Substitutions in a nanobody against staphylococcal single-stranded DNA-binding protein

The target was single-stranded DNA-binding protein from Staphylococcus.

Target sequence: MPLINQFQVTGTFSKPPHYFDASETPFITFSIKVKRNYHSKNDKPIYDFLSCKAFGATATYIHETCKEEDHVAITGQIQTRRFEYQGERRYATELVVSQLENFPL

Starting nanobody (numbered sequentially, not by an antibody scheme): QLQLVESGGGLVQAGGSMRLSCAASGTISDYTVGWHRQAPGKQRELVAKILWIFTAYDDSVKGRFTISRDNTKNTVYLQMNSLKVEDTAVYYCAAAEVQKGEYGYWGQGTQVTVSS

All structures and binding changes here were computed predictions, and none was measured.

Trial 1 paired V98Y with Q99I in the binder's CDR3 and was expected to weaken binding. Binder V98 had only grazed the target, but binder Q99 had rested against Y61 on a target helix and hydrogen-bonded to the backbone of target L100. The variant could not be placed reliably. Isoleucine's side chain cannot form that bond, a plausible cause, though the bulky tyrosine may also have mattered.

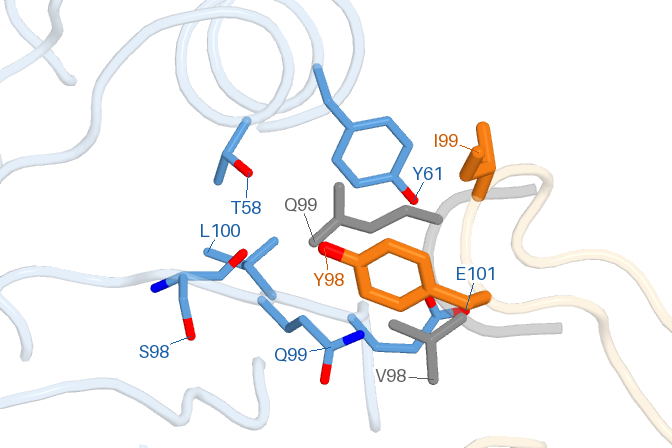
Q99I and V98Y laid onto the earlier pose near target Y61, Q99, L100 and E101, with old side chains gray, new ones orange and target residues blue. Here and below, any dashes link polar atoms that lie close in one sampled model; the text goes by what most predictions agree on, which may be fewer bonds.

Trial 2 combined W52I in CDR2 with Q99S, and the predicted effect was unfavorable for binding. Binder W52 had lain across target strand residues A73, I74, T75 and Q99. No dependable pose emerged. Isoleucine offers less surface than tryptophan and serine less reach than glutamine, so either could have been responsible.

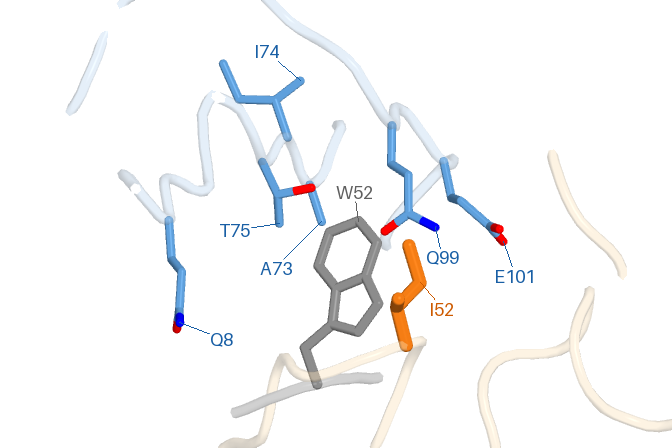
W52I with target Q8, A73, I74, T75 and Q99.

In silico, trial 3's F54L in CDR2 lowered affinity for the target. The phenylalanine had bridged target strand residues Q8, V9, T10 and A73 and loop residue F103. Leucine's contacts were left uncertain, but the result suggested that a smaller, nonplanar hydrophobic group could not replace the ring.

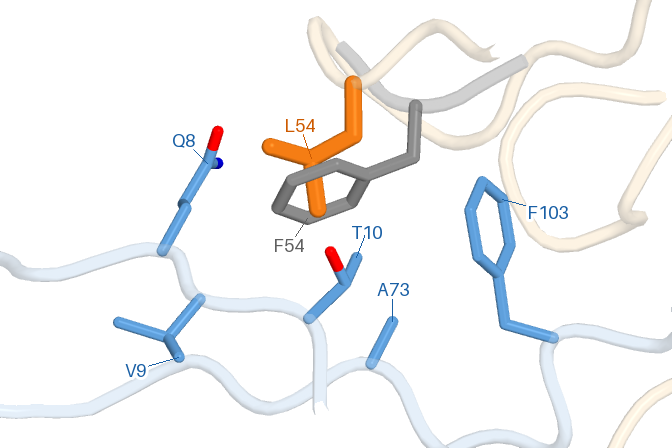
F54L with target Q8, V9, T10, A73 and F103.

Trial 4 put F54L and D58F on the binder's CDR2, and predicted binding was down against the running best, still the starting design. Binder D58 had only brushed target L105. The complex was not confidently modelled, and adding an aromatic group at that edge evidently did not compensate for removing the one at 54.

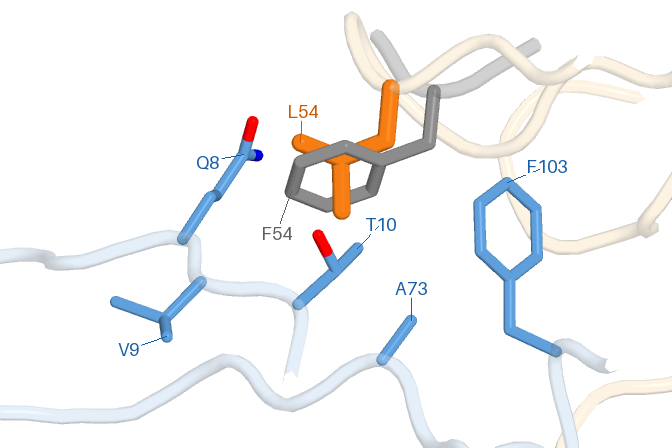
F54L beside target Q8, V9, T10, A73 and F103.

With W52F in trial 5, the binder was predicted to grip the target worse. Tryptophan's contacts along target A73 to T75 gave way to an uncertain pose. Since phenylalanine is also aromatic, the site probably depended on the larger indole surface or its NH group.

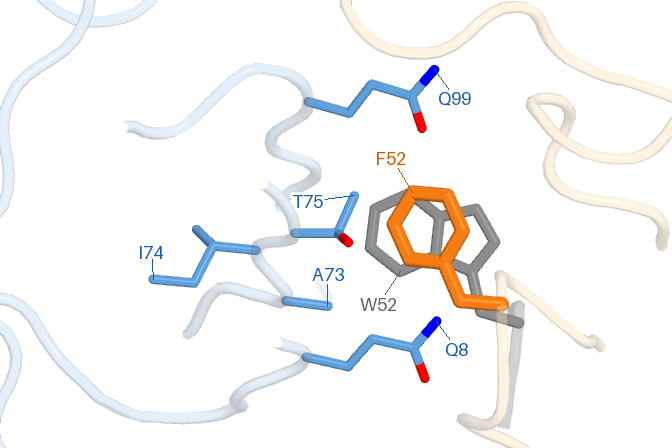
W52F with target Q8, A73, I74, T75 and Q99.

One would have expected trial 6's W52F and Q99L variant, going by the prediction, to bind more weakly than the running best. It repeated the smaller ring and removed the amide that had bonded to the backbone of target L100. No trustworthy arrangement resulted, and this pair could not reveal leucine's share of the loss.

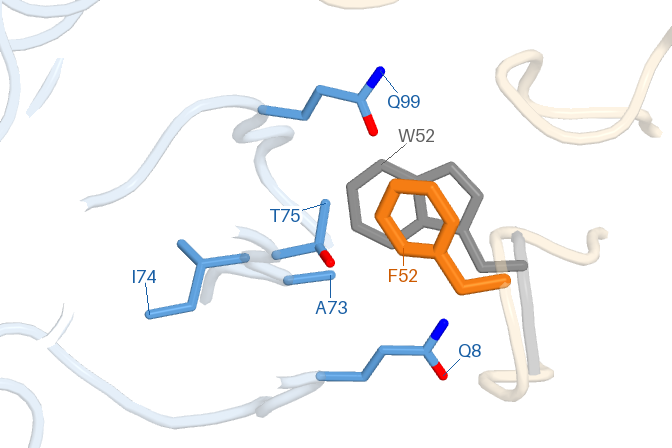
W52F beside target A73, I74, T75 and Q99.

Trial 7, T32A in CDR1 with F54Y, was expected to weaken binding. Binder T32 had made only glancing contact with target E101 and F103, whereas binder F54 was well surrounded. Tyrosine's hydroxyl may have fitted poorly near target V9 and A73, but with two substitutions and no reliable structure, that remained a guess.

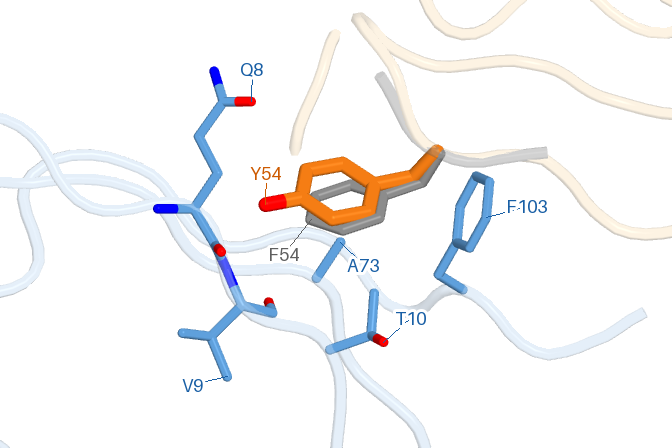
F54Y laid onto the earlier pose, with target Q8, V9, T10, A73 and F103.

For trial 8, A56F in CDR2, the computed effect was unfavorable for binding. The alanine had sat against L105 in the target's terminal loop, and the variant had no convincing placement. A phenyl ring probably needed more room than the methyl group had occupied.

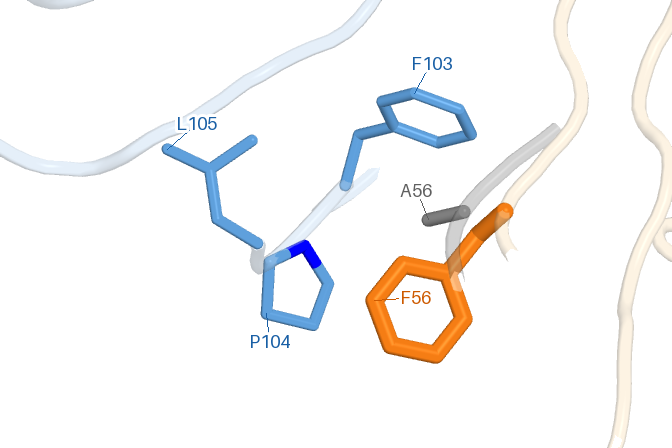
A56F with target F103, P104 and L105.

In silico, trial 9's K49S in CDR2 and G101Y in CDR3 lowered affinity. Binder K49 had lain against target F103 and L105 while hydrogen-bonding to the backbone of P104, and binder G101 had scarcely reached target E101. The new contacts were unresolved. Serine may have been too short to do lysine's job, or tyrosine may have crowded CDR3.

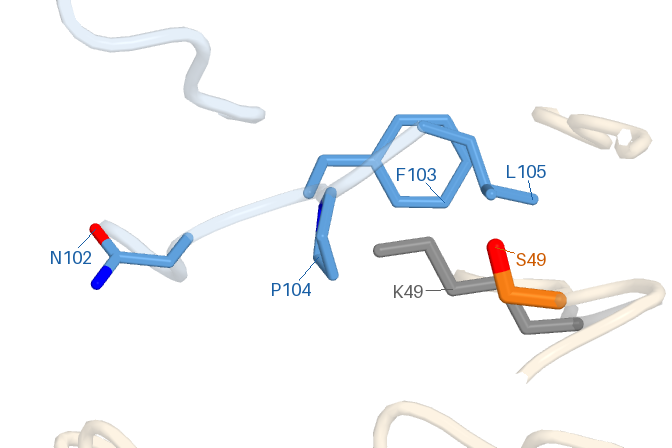
K49S with target N102, F103, P104 and L105.

Trial 10 placed G104A on the binder's CDR3, and predicted binding was about flat against the running best. Neither residue made steady contact with the target, which likely explained why the extra methyl group was tolerated. It was not kept.

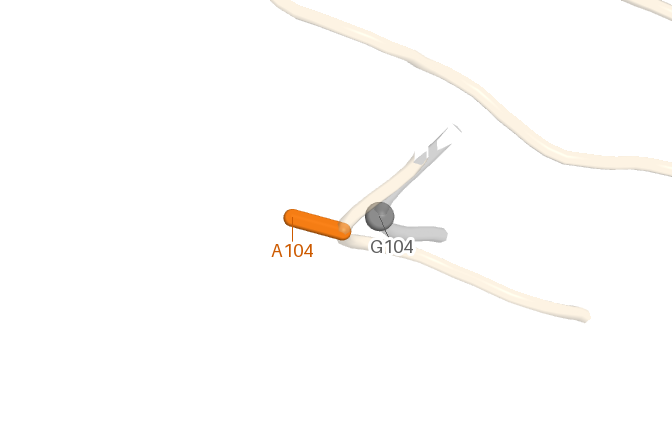
G104A, with no target residue close enough to draw.

With Y31L in CDR1, the trial 11 binder was predicted to grip the target about the same. Neither tyrosine nor leucine consistently touched the target, so this ring appeared dispensable. The starting design remained the running best.

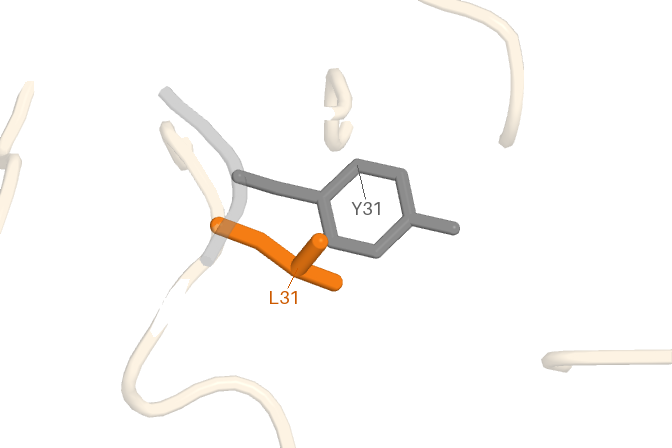
Y31L, with no target residue within drawing range.

Trial 12's Q99L variant was expected to bind more weakly than the running best. Glutamine had contacted target Y61 and bonded to the backbone of L100, whereas the leucine variant could not be positioned with confidence. Made alone, this substitution suggested that hydrophobic bulk was a poor replacement for a hydrogen-bonding group beside the target strand.

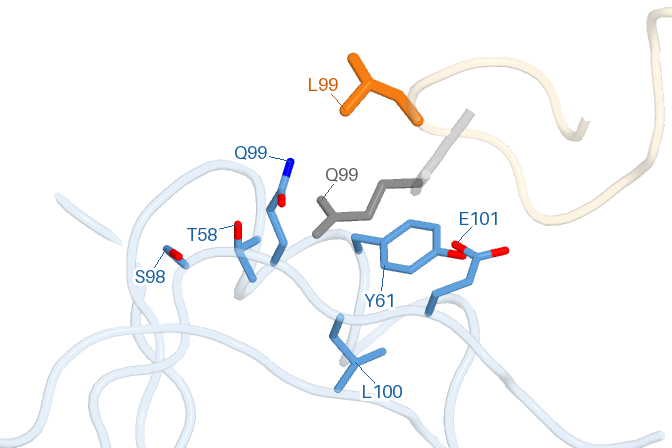
Q99L laid onto the earlier pose, with target Y61, S98, Q99, L100 and E101.

Trial 13, W52L, was expected to weaken binding. No credible pose replaced tryptophan's spread over target A73, I74, T75 and Q99. Together with W52F, this pointed to a patch that needed a broad, flat side chain.

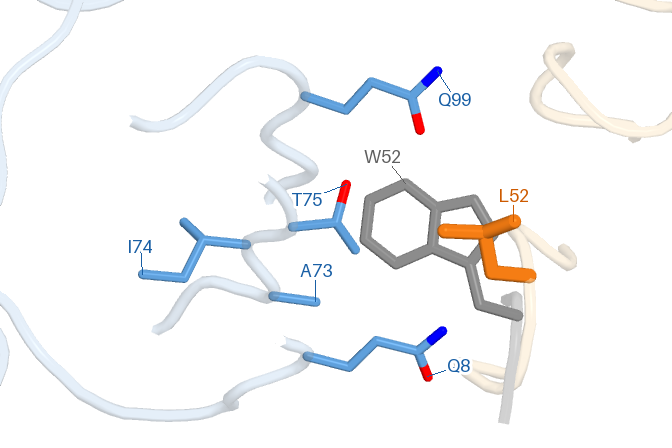
W52L with target Q8, A73, I74, T75 and Q99.

Trial 14 was V98K in CDR3, and its predicted effect was strongly favorable for binding. Valine had only skimmed target Q99, L100 and E101, while lysine settled against target Q99. That same target residue gained a hydrogen bond from the backbone of binder D30 and contact with binder Q99, and binder W52 now reached target Q8.

Lysine's length probably helped seat the loops against the strand. Attraction to nearby target E101 was conceivable, although no salt bridge was seen. V98K was carried forward as the running best.

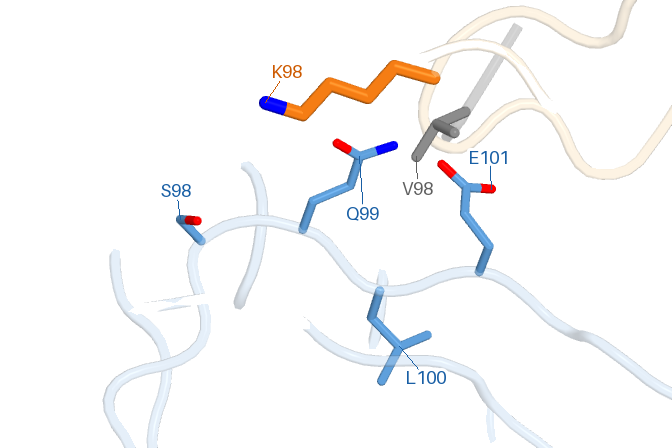
V98K with target S98, Q99, L100 and E101.

In silico, trial 15's L51I in CDR2 and Q99N in CDR3 raised affinity for the target. Isoleucine retained leucine's contacts with target E101 and F103. Asparagine kept glutamine's interactions, including the bond to the backbone of target L100, and added one to the backbone of target S98. Elsewhere, binder K49 gained contact with target P104 and a bond to the backbone of N102, and binder W52 hydrogen-bonded to target Q99.

The shorter amide may have matched the strand backbone more closely, but neither substitution was tested alone. Both joined V98K in the running best.

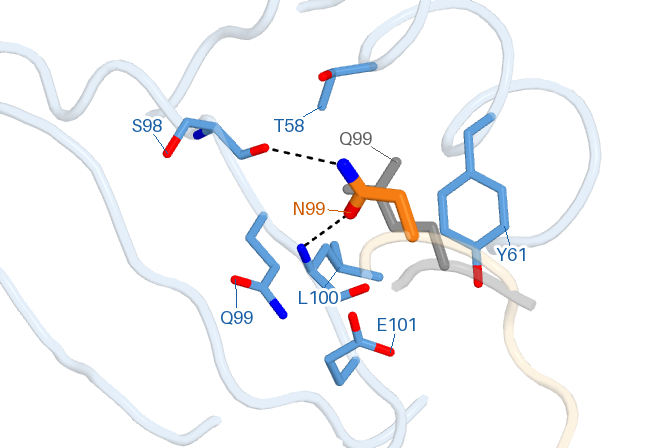
Q99N with target Y61, S98, Q99, L100 and E101.

Trial 16 put D30Q in CDR1 and K98D on the binder, and predicted binding was far down against the running best. Both original residues had engaged target Q99, D30 through its backbone and K98 by packing. The variant had no reliable pose. A short acidic side chain at 98 might have lost that packing and repelled target E101, though D30Q could also have contributed.

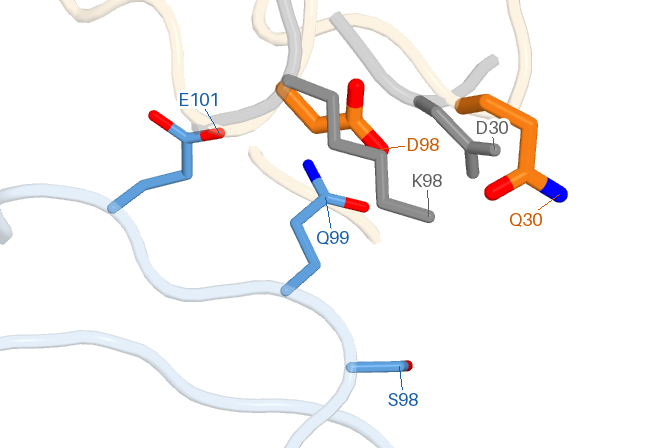
K98D and D30Q with target S98, Q99 and E101.

With K98H in trial 17, the binder was predicted to grip the target far worse. Histidine still lay against target Q99 and even hydrogen-bonded to it. However, target Q99 lost its bond to the backbone of binder D30 and its packing with binder N99, while binder K49 lost packing against target P104. The new bond apparently could not offset a poorer fit around it.

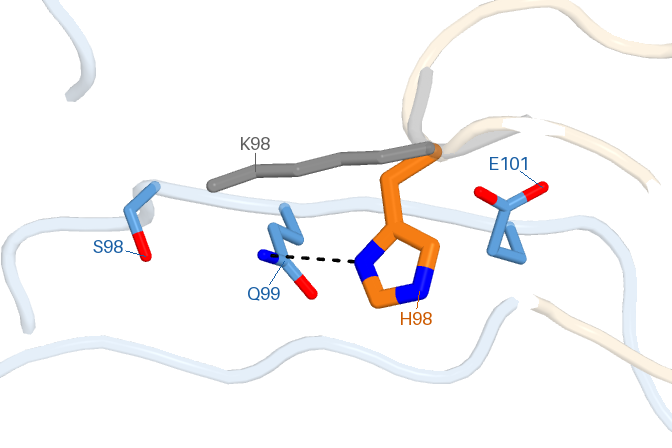
K98H with target S98, Q99 and E101.

The best design overall came from trial 15 and carried L51I, V98K and Q99N. It had a confidently modelled interface and was predicted to bind far better than the start.

Final nanobody: QLQLVESGGGLVQAGGSMRLSCAASGTISDYTVGWHRQAPGKQRELVAKIIWIFTAYDDSVKGRFTISRDNTKNTVYLQMNSLKVEDTAVYYCAAAEKNKGEYGYWGQGTQVTVSS

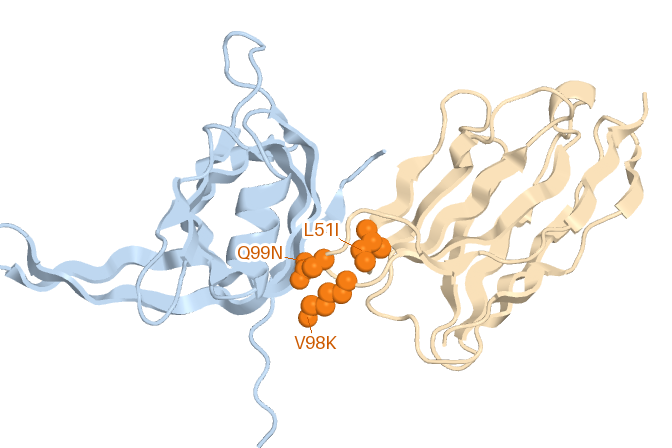
The whole final complex, with the target pale blue, the binder pale orange and side chains that differ from the start as orange spheres.

The predictions favored a binder that covered the target's strands with large CDR2 aromatics: tryptophan at 52 over target A73 to T75, and phenylalanine at 54 by target Q8 to T10. In CDR3 they favored a long, flexible lysine at 98 against target Q99, and an amide at 99 to bond with the target backbone, with asparagine doing best in combination with isoleucine at 51. The target's F103 to L105 loop was held by binder L46, K49, I51 and a small A56, although only position 56 among these was tested alone.

The predictions argued against smaller side chains at binder positions 52 or 54, a bulky ring at 56, a hydrophobic replacement at 99, and trading lysine at 98 for histidine or, less certainly, aspartate. Substitutions at 31 and 104, which lacked steady target contact, made little predicted difference.